The target is an HTH gntR-type domain-containing protein from Actinomycetes: MMEFDPTRPKWQQIADVIRQRIASGEYPARHLVSEVRLESEFGVARTTVRKATAELRDEGLIVTTRGMGSFVSDRNPPEGERQGAE

The starting binder is a nanobody, with both chains numbered sequentially: EVQLVESGGGLVEAGGSLRLSCVASGLTSSISSMAWFRQVPGQEREFVSHILLIIGRIYYADSVKGRFTISRDNAKNAMYLQMNELKPDDTAVYYCAAAEKASRRFTDPELYDFWGQGTQVTVSS

Backbone model:
């Protein structure tokens, strides 16, 4: 289980780990970012995981498809994704 | 601190091409995204293009899509804007911008923490 820095929110540290995995290629494009696996891995509540993934989504690093889950963004925007806004 | 320096502007006839460069220096590892904006005197800065650095995802304004191409050279900490099929309406001062925190609201100039001095692009008819 990850040791958290008590001076920073857990959700920020989780987001940092996921960001690093995306940057390194450990999480390639379209990799499933599973809330269940993250809850188990980090030993945190669902709401904490969701804060981390919401931050990554706002940054554009992951996309969520209702009923399908959250996935690492592709280098090329999917067809139909809004450009230049959000 | 990050410093951005643009170059490559100039005068070109309609239908011509220019390539703008933006070289970043300083604490460049802190940057998550970079963008090009342009401004005509008396008007607001207009979004041109954006790149999310960690995954290389690129967006363009509708007015330049298909004519402009953003690219980068990580070894040189440089970003480029290849501008083809230039029109008089593309005349503006072009600015390079960078943000420490990425956001889906990347067309908003207030997102960006660092700005270059700008380079003038003039397209004659």
């Amino acid at each position: 289980m990850m040791e958290f820095d008590p001076t920073r929110p857990k959700w920020q540290q989780i987001a940092d780990v996921i960001r690093q995995r995306i940057a390194s290629g450990e999480y390639p494009a379209r990799h499933l970012v599973s809330e269940v696996r993250l809850e188990s891995e980090f030993g945190v509540a669902r709401t904490t995981v969701r804060k981390a993934t919401a931050e990554l989504r706002d940054e554009g690093l992951i996309v969520t498809t209702r009923g399908m889950g959250s996935f690492v963004s592709d280098r090329n925007p999917p067809e139909g994704e809004r450009q230049g806004a959000e | 601190e990050v410093q951005l320096v643009e170059s490559g502007g100039g005068l070109v006839e309609a239908g011509g091409s220019l390539r703008l460069s933006c070289v970043a220096s300083g604490l460049t590892s802190s940057i998550s995204s970079m963008a090009w904006f342009r401004q005509v005197p008396g008007q607001e800065r207009e979004f041109v293009s954006h790149i999310l650095l960690i995954i290389g995802r690129i967006y363009y304004a509708d007015s330049v899509k298909g004519r402009f191409t953003i690219s980068r050279d990580n070894a040189k900490n440089a970003m480029y804007l290849q501008m083809n099929e230039l029109k008089p309406d593309d005349t503006a001062v072009y600015y390079c911008a960078a943000a420490e925190k990425a956001s889906r609201r990347f067309t908003d100039p207030e997102l960006y923490d660092f700005w270059g001095q700008g380079t003038q692009v003039t397209v004659s008819s």

Every structure and binding outcome here is a computer prediction, based on how a model rates the interface rather than on measurement.

## Positions 56, 59 and 104

What happens when the binder takes Gly56 to Val, Tyr59 to Gly and Arg104 to Gly? The mutant scores far below the starting design, and the model cannot place it reliably. Gly56 only grazed the target, but Tyr59 lay against target Pro77 and Gln83. Arg104 made a backbone hydrogen bond with target Asp58 and a salt bridge with Glu86. Removing two large side chains may be costly, though no mutation can be singled out.

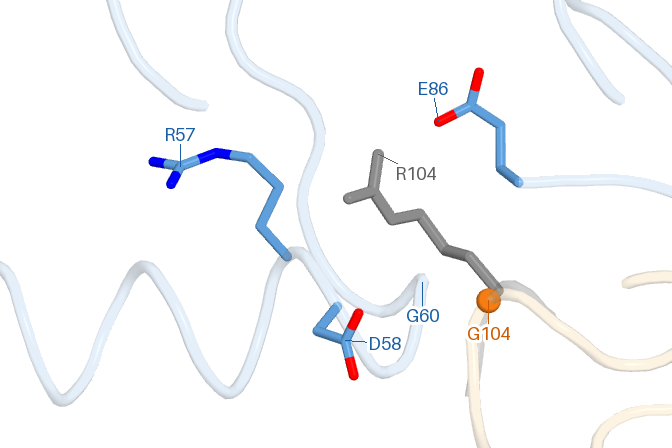
Arg104 to Gly, overlaid on the earlier pose near target Arg57, Asp58, Gly60 and Glu86, with the old side chain gray, the new one orange and the target blue. Here and below, any dashes link polar atoms that lie close in one sampled model; the description keeps to bonds found in a majority of the models.

## Positions 58 and 102

How do Ile58 to Val and Ala102 to Pro fare? They come out behind in the prediction, with no dependable pose. The binder's Ile58, in CDR2, brushed target Arg75 and Pro77, while Ala102, in CDR3, rested on target Glu59. Valine is shorter and proline restricts the backbone, but these light contacts do not explain the drop.

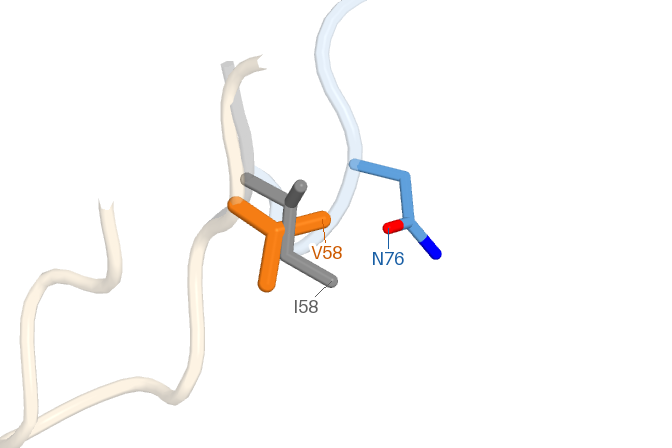
Ile58 to Val beside target Asn76.

## Three ring side chains

What about Leu52 to Trp, Lys101 to Phe and Arg104 to His? This mutant scores far below the start and has no trustworthy pose. Leu52 sat against target Gly60 and Leu61, where tryptophan would need more room. Lys101 and Arg104 paired with target Glu55 and Glu86, so the loss of positive charge may also contribute.

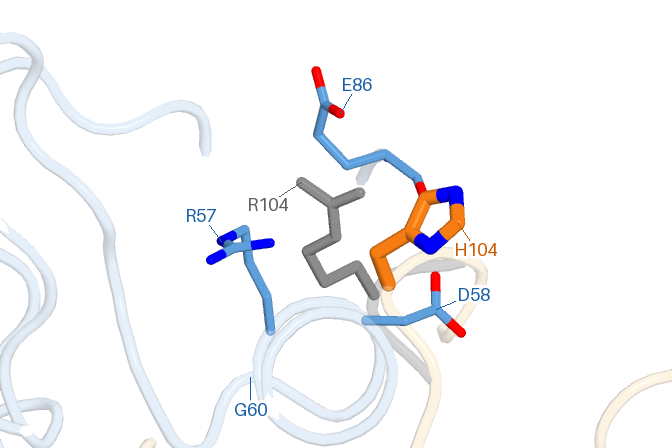
Arg104 to His, overlaid on the earlier pose near target Arg57, Asp58, Gly60 and Glu86.

## Aspartate at 59

What does Tyr59 to Asp do alone? It comes out ahead in the prediction and becomes the working design. The tyrosine's packing against target Pro77 and Gln83 gives way to a faint contact with Gln83. The binder also loses Leu52's contact with target Gly60 and its Arg57 hydrogen bond to target Ser73. These losses do not explain the gain, but the ring is evidently dispensable.

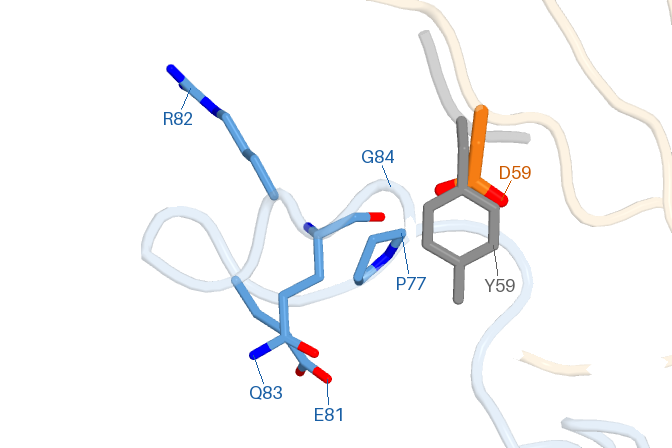
Tyr59 to Asp among target Pro77, Glu81, Arg82, Gln83 and Gly84.

## Positions 52, 56 and 102

How does the binder respond to Leu52 to Asn, Gly56 to Lys and Ala102 to Pro? The mutant scores above the working design, and all three mutations carry forward. Leu52 lay against target Leu61, whereas Asn52's amide hydrogen-bonds to the backbone of target Glu59. Gly56 only skimmed target Arg75, but Lys56 rests on Pro77 and forms a backbone-to-backbone hydrogen bond with Asn76. Pro102 keeps alanine's contact with target Glu59.

The pose shifts, and the binder's Ile54 leaves target Arg19. Binder Ile51 now meets target Pro78, while binder Arg57 and Ile58 bond to the backbones of target Asp74 and Asn76, respectively. This closer pairing of CDR2 with the target's loop plausibly explains the gain, though the three mutations share the credit.

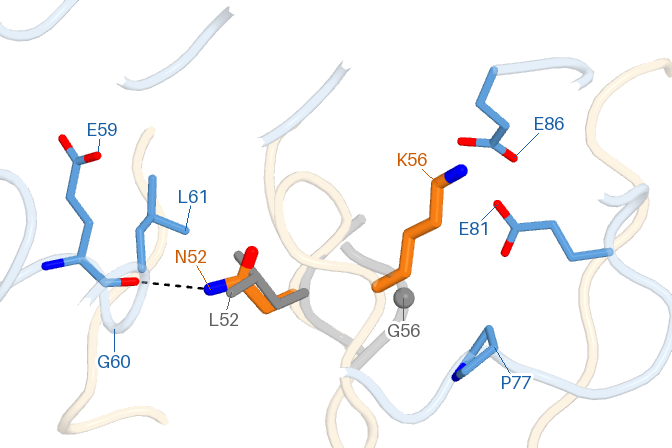
Gly56 to Lys and Leu52 to Asn, with the old binder overlaid on the new pose near target Glu59, Gly60, Leu61, Pro77, Glu81 and Glu86.

## Positions 52, 57 and 58

Where do Asn52 to Tyr, Arg57 to Ser and Ile58 to Lys lead? The prediction puts them far behind, in a different pose. Tyr52 trades the bond to target Glu59 for one to the Ala23 backbone, and lies against Ala23 and Ser24. Ser57 and Lys58 make no lasting contact, giving up the hold on target Asp74, Asn76, Pro77 and Pro78. The new contacts apparently cannot replace that hold.

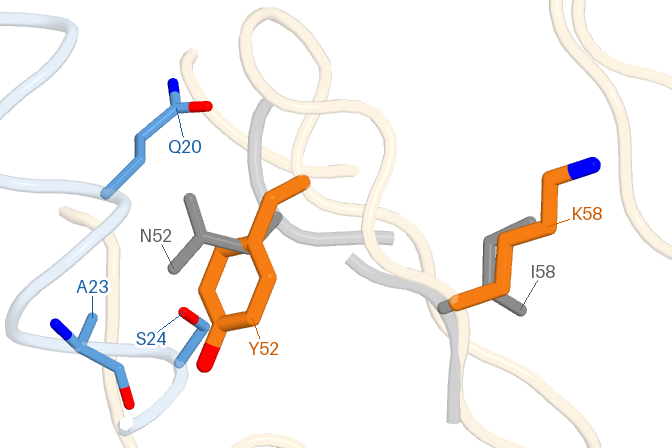
Asn52 to Tyr and Ile58 to Lys, with the old binder overlaid on the new pose near target Gln20, Ala23 and Ser24.

## Phenylalanine at 101

What is the effect of Lys101 to Phe by itself? It scores far below the working design, with no reliable placement. The lysine formed a salt bridge with target Glu55 and leaned on Glu59. A neutral, greasy ring probably suits this acidic helix poorly.

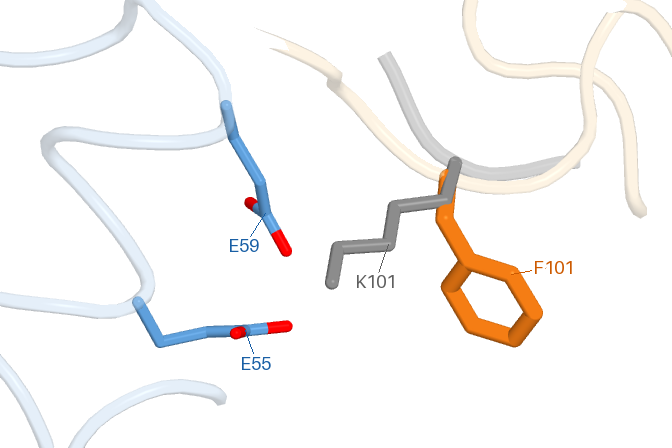
Lys101 to Phe, overlaid on the earlier pose beside target Glu55 and Glu59.

## Arginine at 56

Does Lys56 to Arg make a difference? The mutant comes out behind in the prediction, despite keeping the charge. Lysine's contacts with target Asn76 and Pro77 give way to glancing ones with Ala23 and Arg75. As the pose shifts, binder Ile58 loses its backbone pairing with target Asn76 and its contact with Pro77, and Ile51 leaves target Pro78. Arginine's broader tip may fit less well here.

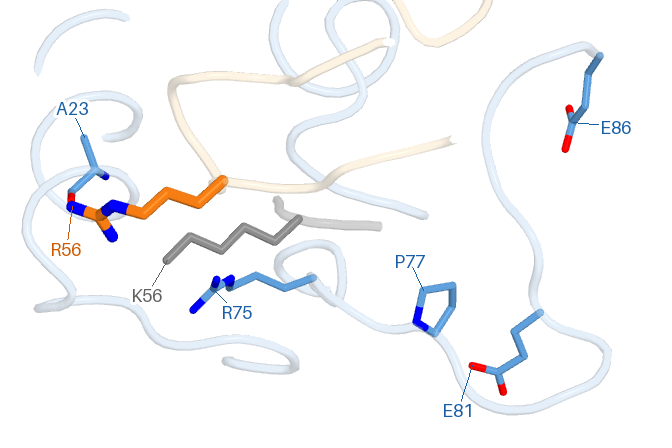
Lys56 to Arg near target Ala23, Arg75, Pro77, Glu81 and Glu86.

## Three isoleucines

What comes of Ile51 to Ala, Ile54 to Thr and Ile55 to Thr? The mutant lands far below the working design, and its pose is uncertain. Ile51 touched target Pro78, Ile54 covered Ala23 and Leu61, and Ile55 met Leu61 while bonding through its backbone to target Arg75. Smaller or more polar side chains probably cover these nonpolar surfaces less well.

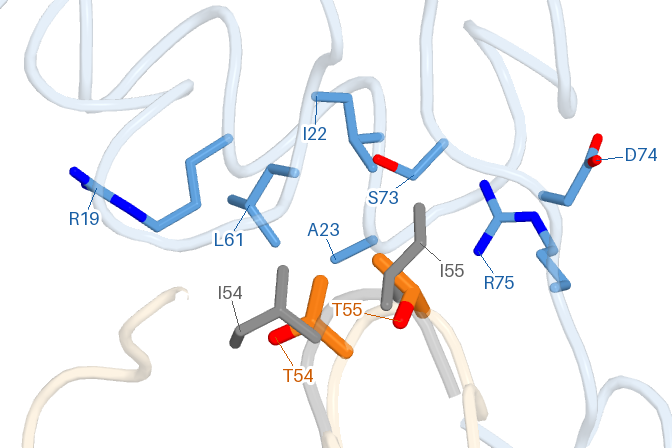
Ile55 to Thr and Ile54 to Thr, overlaid on the earlier pose near target Arg19, Ile22, Ala23, Leu61, Ser73, Asp74 and Arg75.

## Positions 51, 57 and 103

How do Ile51 to Val, Arg57 to Leu and Ser103 to Thr compare? They fall far behind in the prediction, with no convincing pose. Ile51 lay against target Pro78, and Ser103 was just within reach of target Asp58 and Glu59. Leucine's side chain cannot supply the hydrogen bond from binder Arg57 to the target's Asp74 backbone, which is one possible cause.

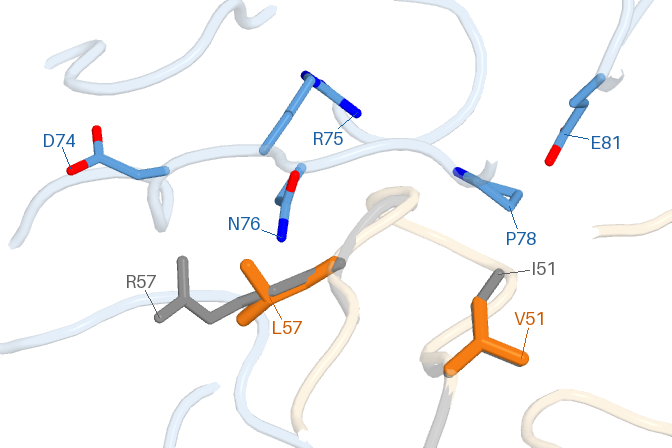
Arg57 to Leu and Ile51 to Val, overlaid on the earlier pose near target Asp74, Arg75, Asn76, Pro78 and Glu81.

## Serine at 110

Does Glu110 to Ser matter? It scores about level with the working design and is not kept. Neither side chain at this CDR3 position stays in contact with the target, which fits the unchanged result.

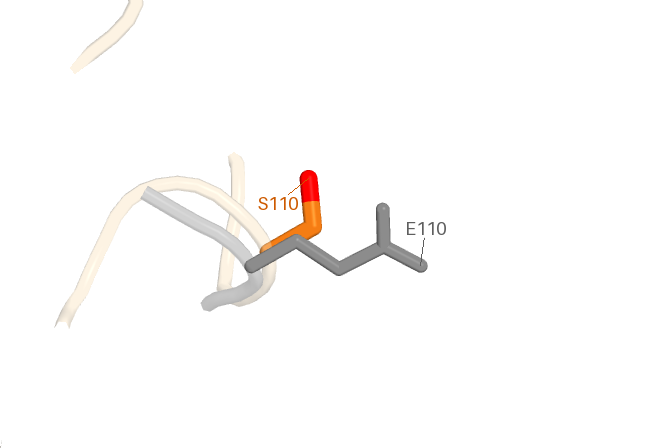
Glu110 to Ser, with no target residue close enough to draw.

## Positions 56, 58 and 102

What follows from Lys56 to Gly, Ile58 to Thr and Pro102 to Ala? This mutant scores below the working design. Ala102 still rests on target Glu59, but Gly56 and Thr58 merely brush target Arg75, losing the Asn76 bonds and the proline contacts. In the shifted pose, binder Ile54 regains target Arg19, while Ile51 leaves Pro78 and Ile55 loses its hold on Leu61 and Arg75. Backbone bonds seem to depend on side chains that position the loop.

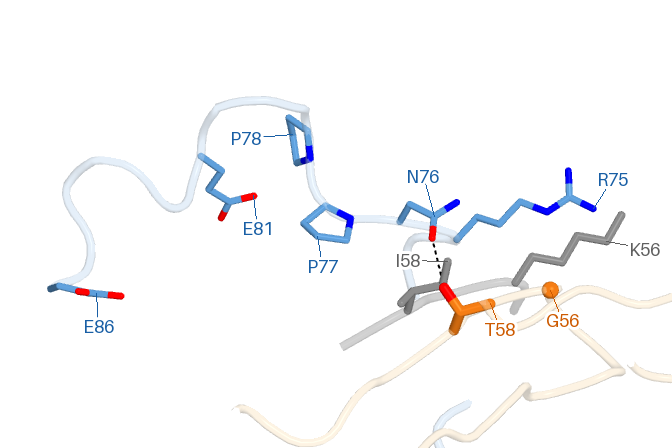
Ile58 to Thr and Lys56 to Gly near target Arg75, Asn76, Pro77, Pro78, Glu81 and Glu86.

## Leucine at 102

How does Pro102 to Leu play out? It comes out far behind in the prediction. Leucine keeps the contact with target Glu59 and adds Leu61, and binder Arg104 gains contacts with target Arg57 and Gly60. However, binder Asn52 loses its bond to target Glu59, Ile55 leaves Leu61 and Ile51 leaves Pro78. The larger side chain may crowd CDR2 out of place.

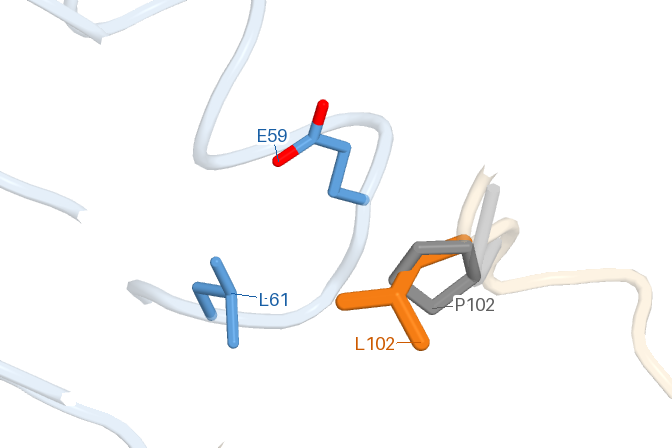
Pro102 to Leu beside target Glu59 and Leu61.

## Positions 103 and 104

What do Ser103 to Arg and Arg104 to Asn do together? The pair scores far below the working design. Where serine made only faint contact, Arg103 forms salt bridges with target Glu55 and Asp58. Asn104 keeps the backbone bond to target Asp58 and adds a bond to the target's Arg57 backbone, but loses arginine's salt bridge with Asp58.

The pose shifts, moving binder Lys56's backbone bond from target Asn76 to Arg75. Ile55 loses its own bond to target Arg75, and Ile51 leaves Pro78. The new charge pairs may come at CDR2's expense.

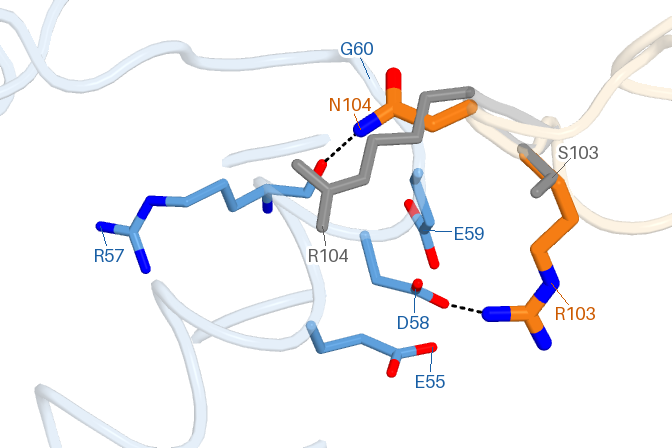
Arg104 to Asn and Ser103 to Arg, with the old binder overlaid on the new pose near target Glu55, Arg57, Asp58, Glu59 and Gly60.

## Positions 51, 57 and 102

What about Ile51 to Ala, Arg57 to His and Pro102 to Lys? The prediction leaves them far behind and gives no firm pose. The replaced residues contacted target Pro78, Asp74 and Glu59, respectively. Shorter side chains at 51 and 57, or a longer one at 102, could each be responsible.

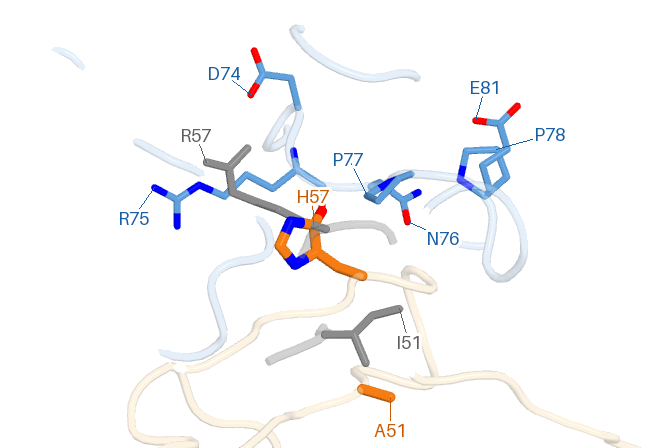
Arg57 to His and Ile51 to Ala near target Asp74, Arg75, Asn76, Pro77, Pro78 and Glu81.

## Leucine at 54

How much does Ile54 to Leu change things? The mutant scores far below the working design and cannot be placed with confidence. Ile54 nestled against target Ala23 and Leu61. Leucine has the same size and greasiness but branches farther from the backbone, so shape appears to matter here.

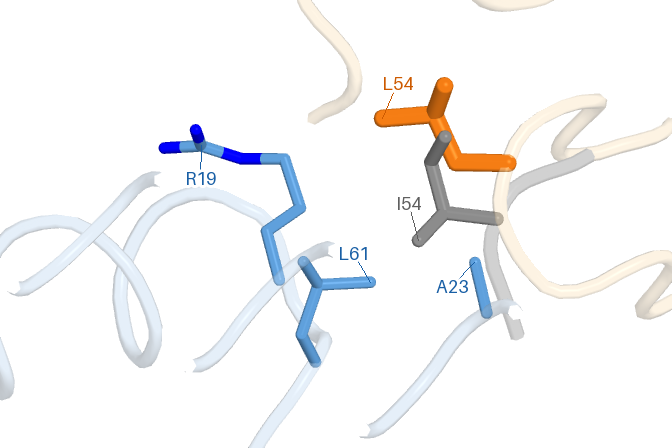
Ile54 to Leu, overlaid on the earlier pose near target Arg19, Ala23 and Leu61.

## Positions 99 and 111

What happens with Ala99 to Gly and Leu111 to Lys? They come out ahead in the prediction, and both join the working design. Neither CDR3 position holds a contact with the target before or after, and binder Lys101 stops leaning on target Glu59. The contacts do not explain the gain, though an indirect effect on loop shape is possible.

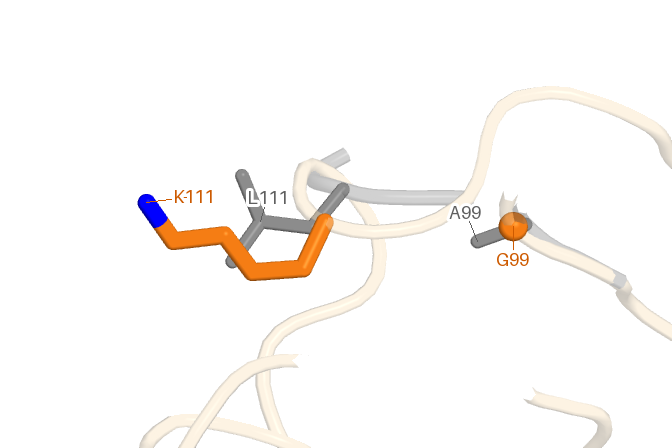
Ala99 to Gly and Leu111 to Lys, with no target residue close enough to draw.

## What the predictions favor

That last mutant is the best overall, scoring far above the start with a confidently modelled interface. It carries Leu52 to Asn, Gly56 to Lys, Tyr59 to Asp, Ala99 to Gly, Ala102 to Pro and Leu111 to Lys.

Its sequence is: EVQLVESGGGLVEAGGSLRLSCVASGLTSSISSMAWFRQVPGQEREFVSHINLIIKRIDYADSVKGRFTISRDNAKNAMYLQMNELKPDDTAVYYCAAGEKPSRRFTDPEKYDFWGQGTQVTVSS

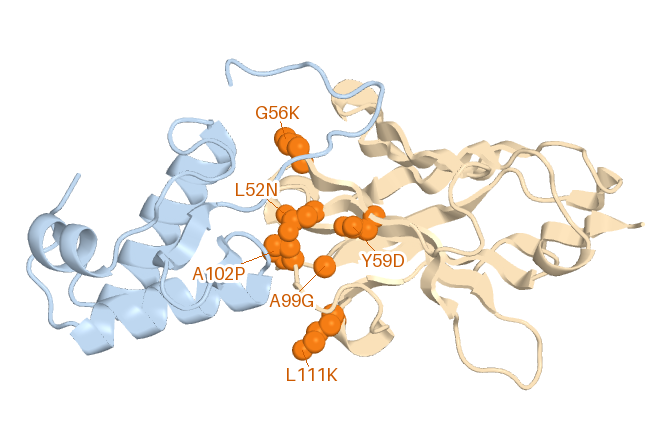
The final complex, with the target pale blue, the binder pale orange and side chains that differ from the start as orange spheres.

The predictions favor a CDR2 that follows the target's loop from Asp74 to Pro78. Binder Lys56 and Ile58 pair with the target's Asn76 backbone and cover its prolines, while binder Arg57 bonds to Asp74. Target Glu81 forms salt bridges with Lys56 and framework Arg72, and a hydrogen bond with framework Asn74. The nonpolar patch at target Ala23 and Leu61 suits the binder's isoleucines at 54 and 55.

Along the acidic helix, the favored binder has Lys101 facing target Glu55 and Arg104 facing Asp58. A compact Pro102 rests on target Glu59, whose backbone takes a hydrogen bond from the binder's small, polar Asn52.

The predictions argue against an aromatic ring at binder position 101, extra bulk at 102, and even close substitutes for Ile54 and Lys56. They also disfavor gaining contacts in CDR3 at the cost of CDR2's fit against the target.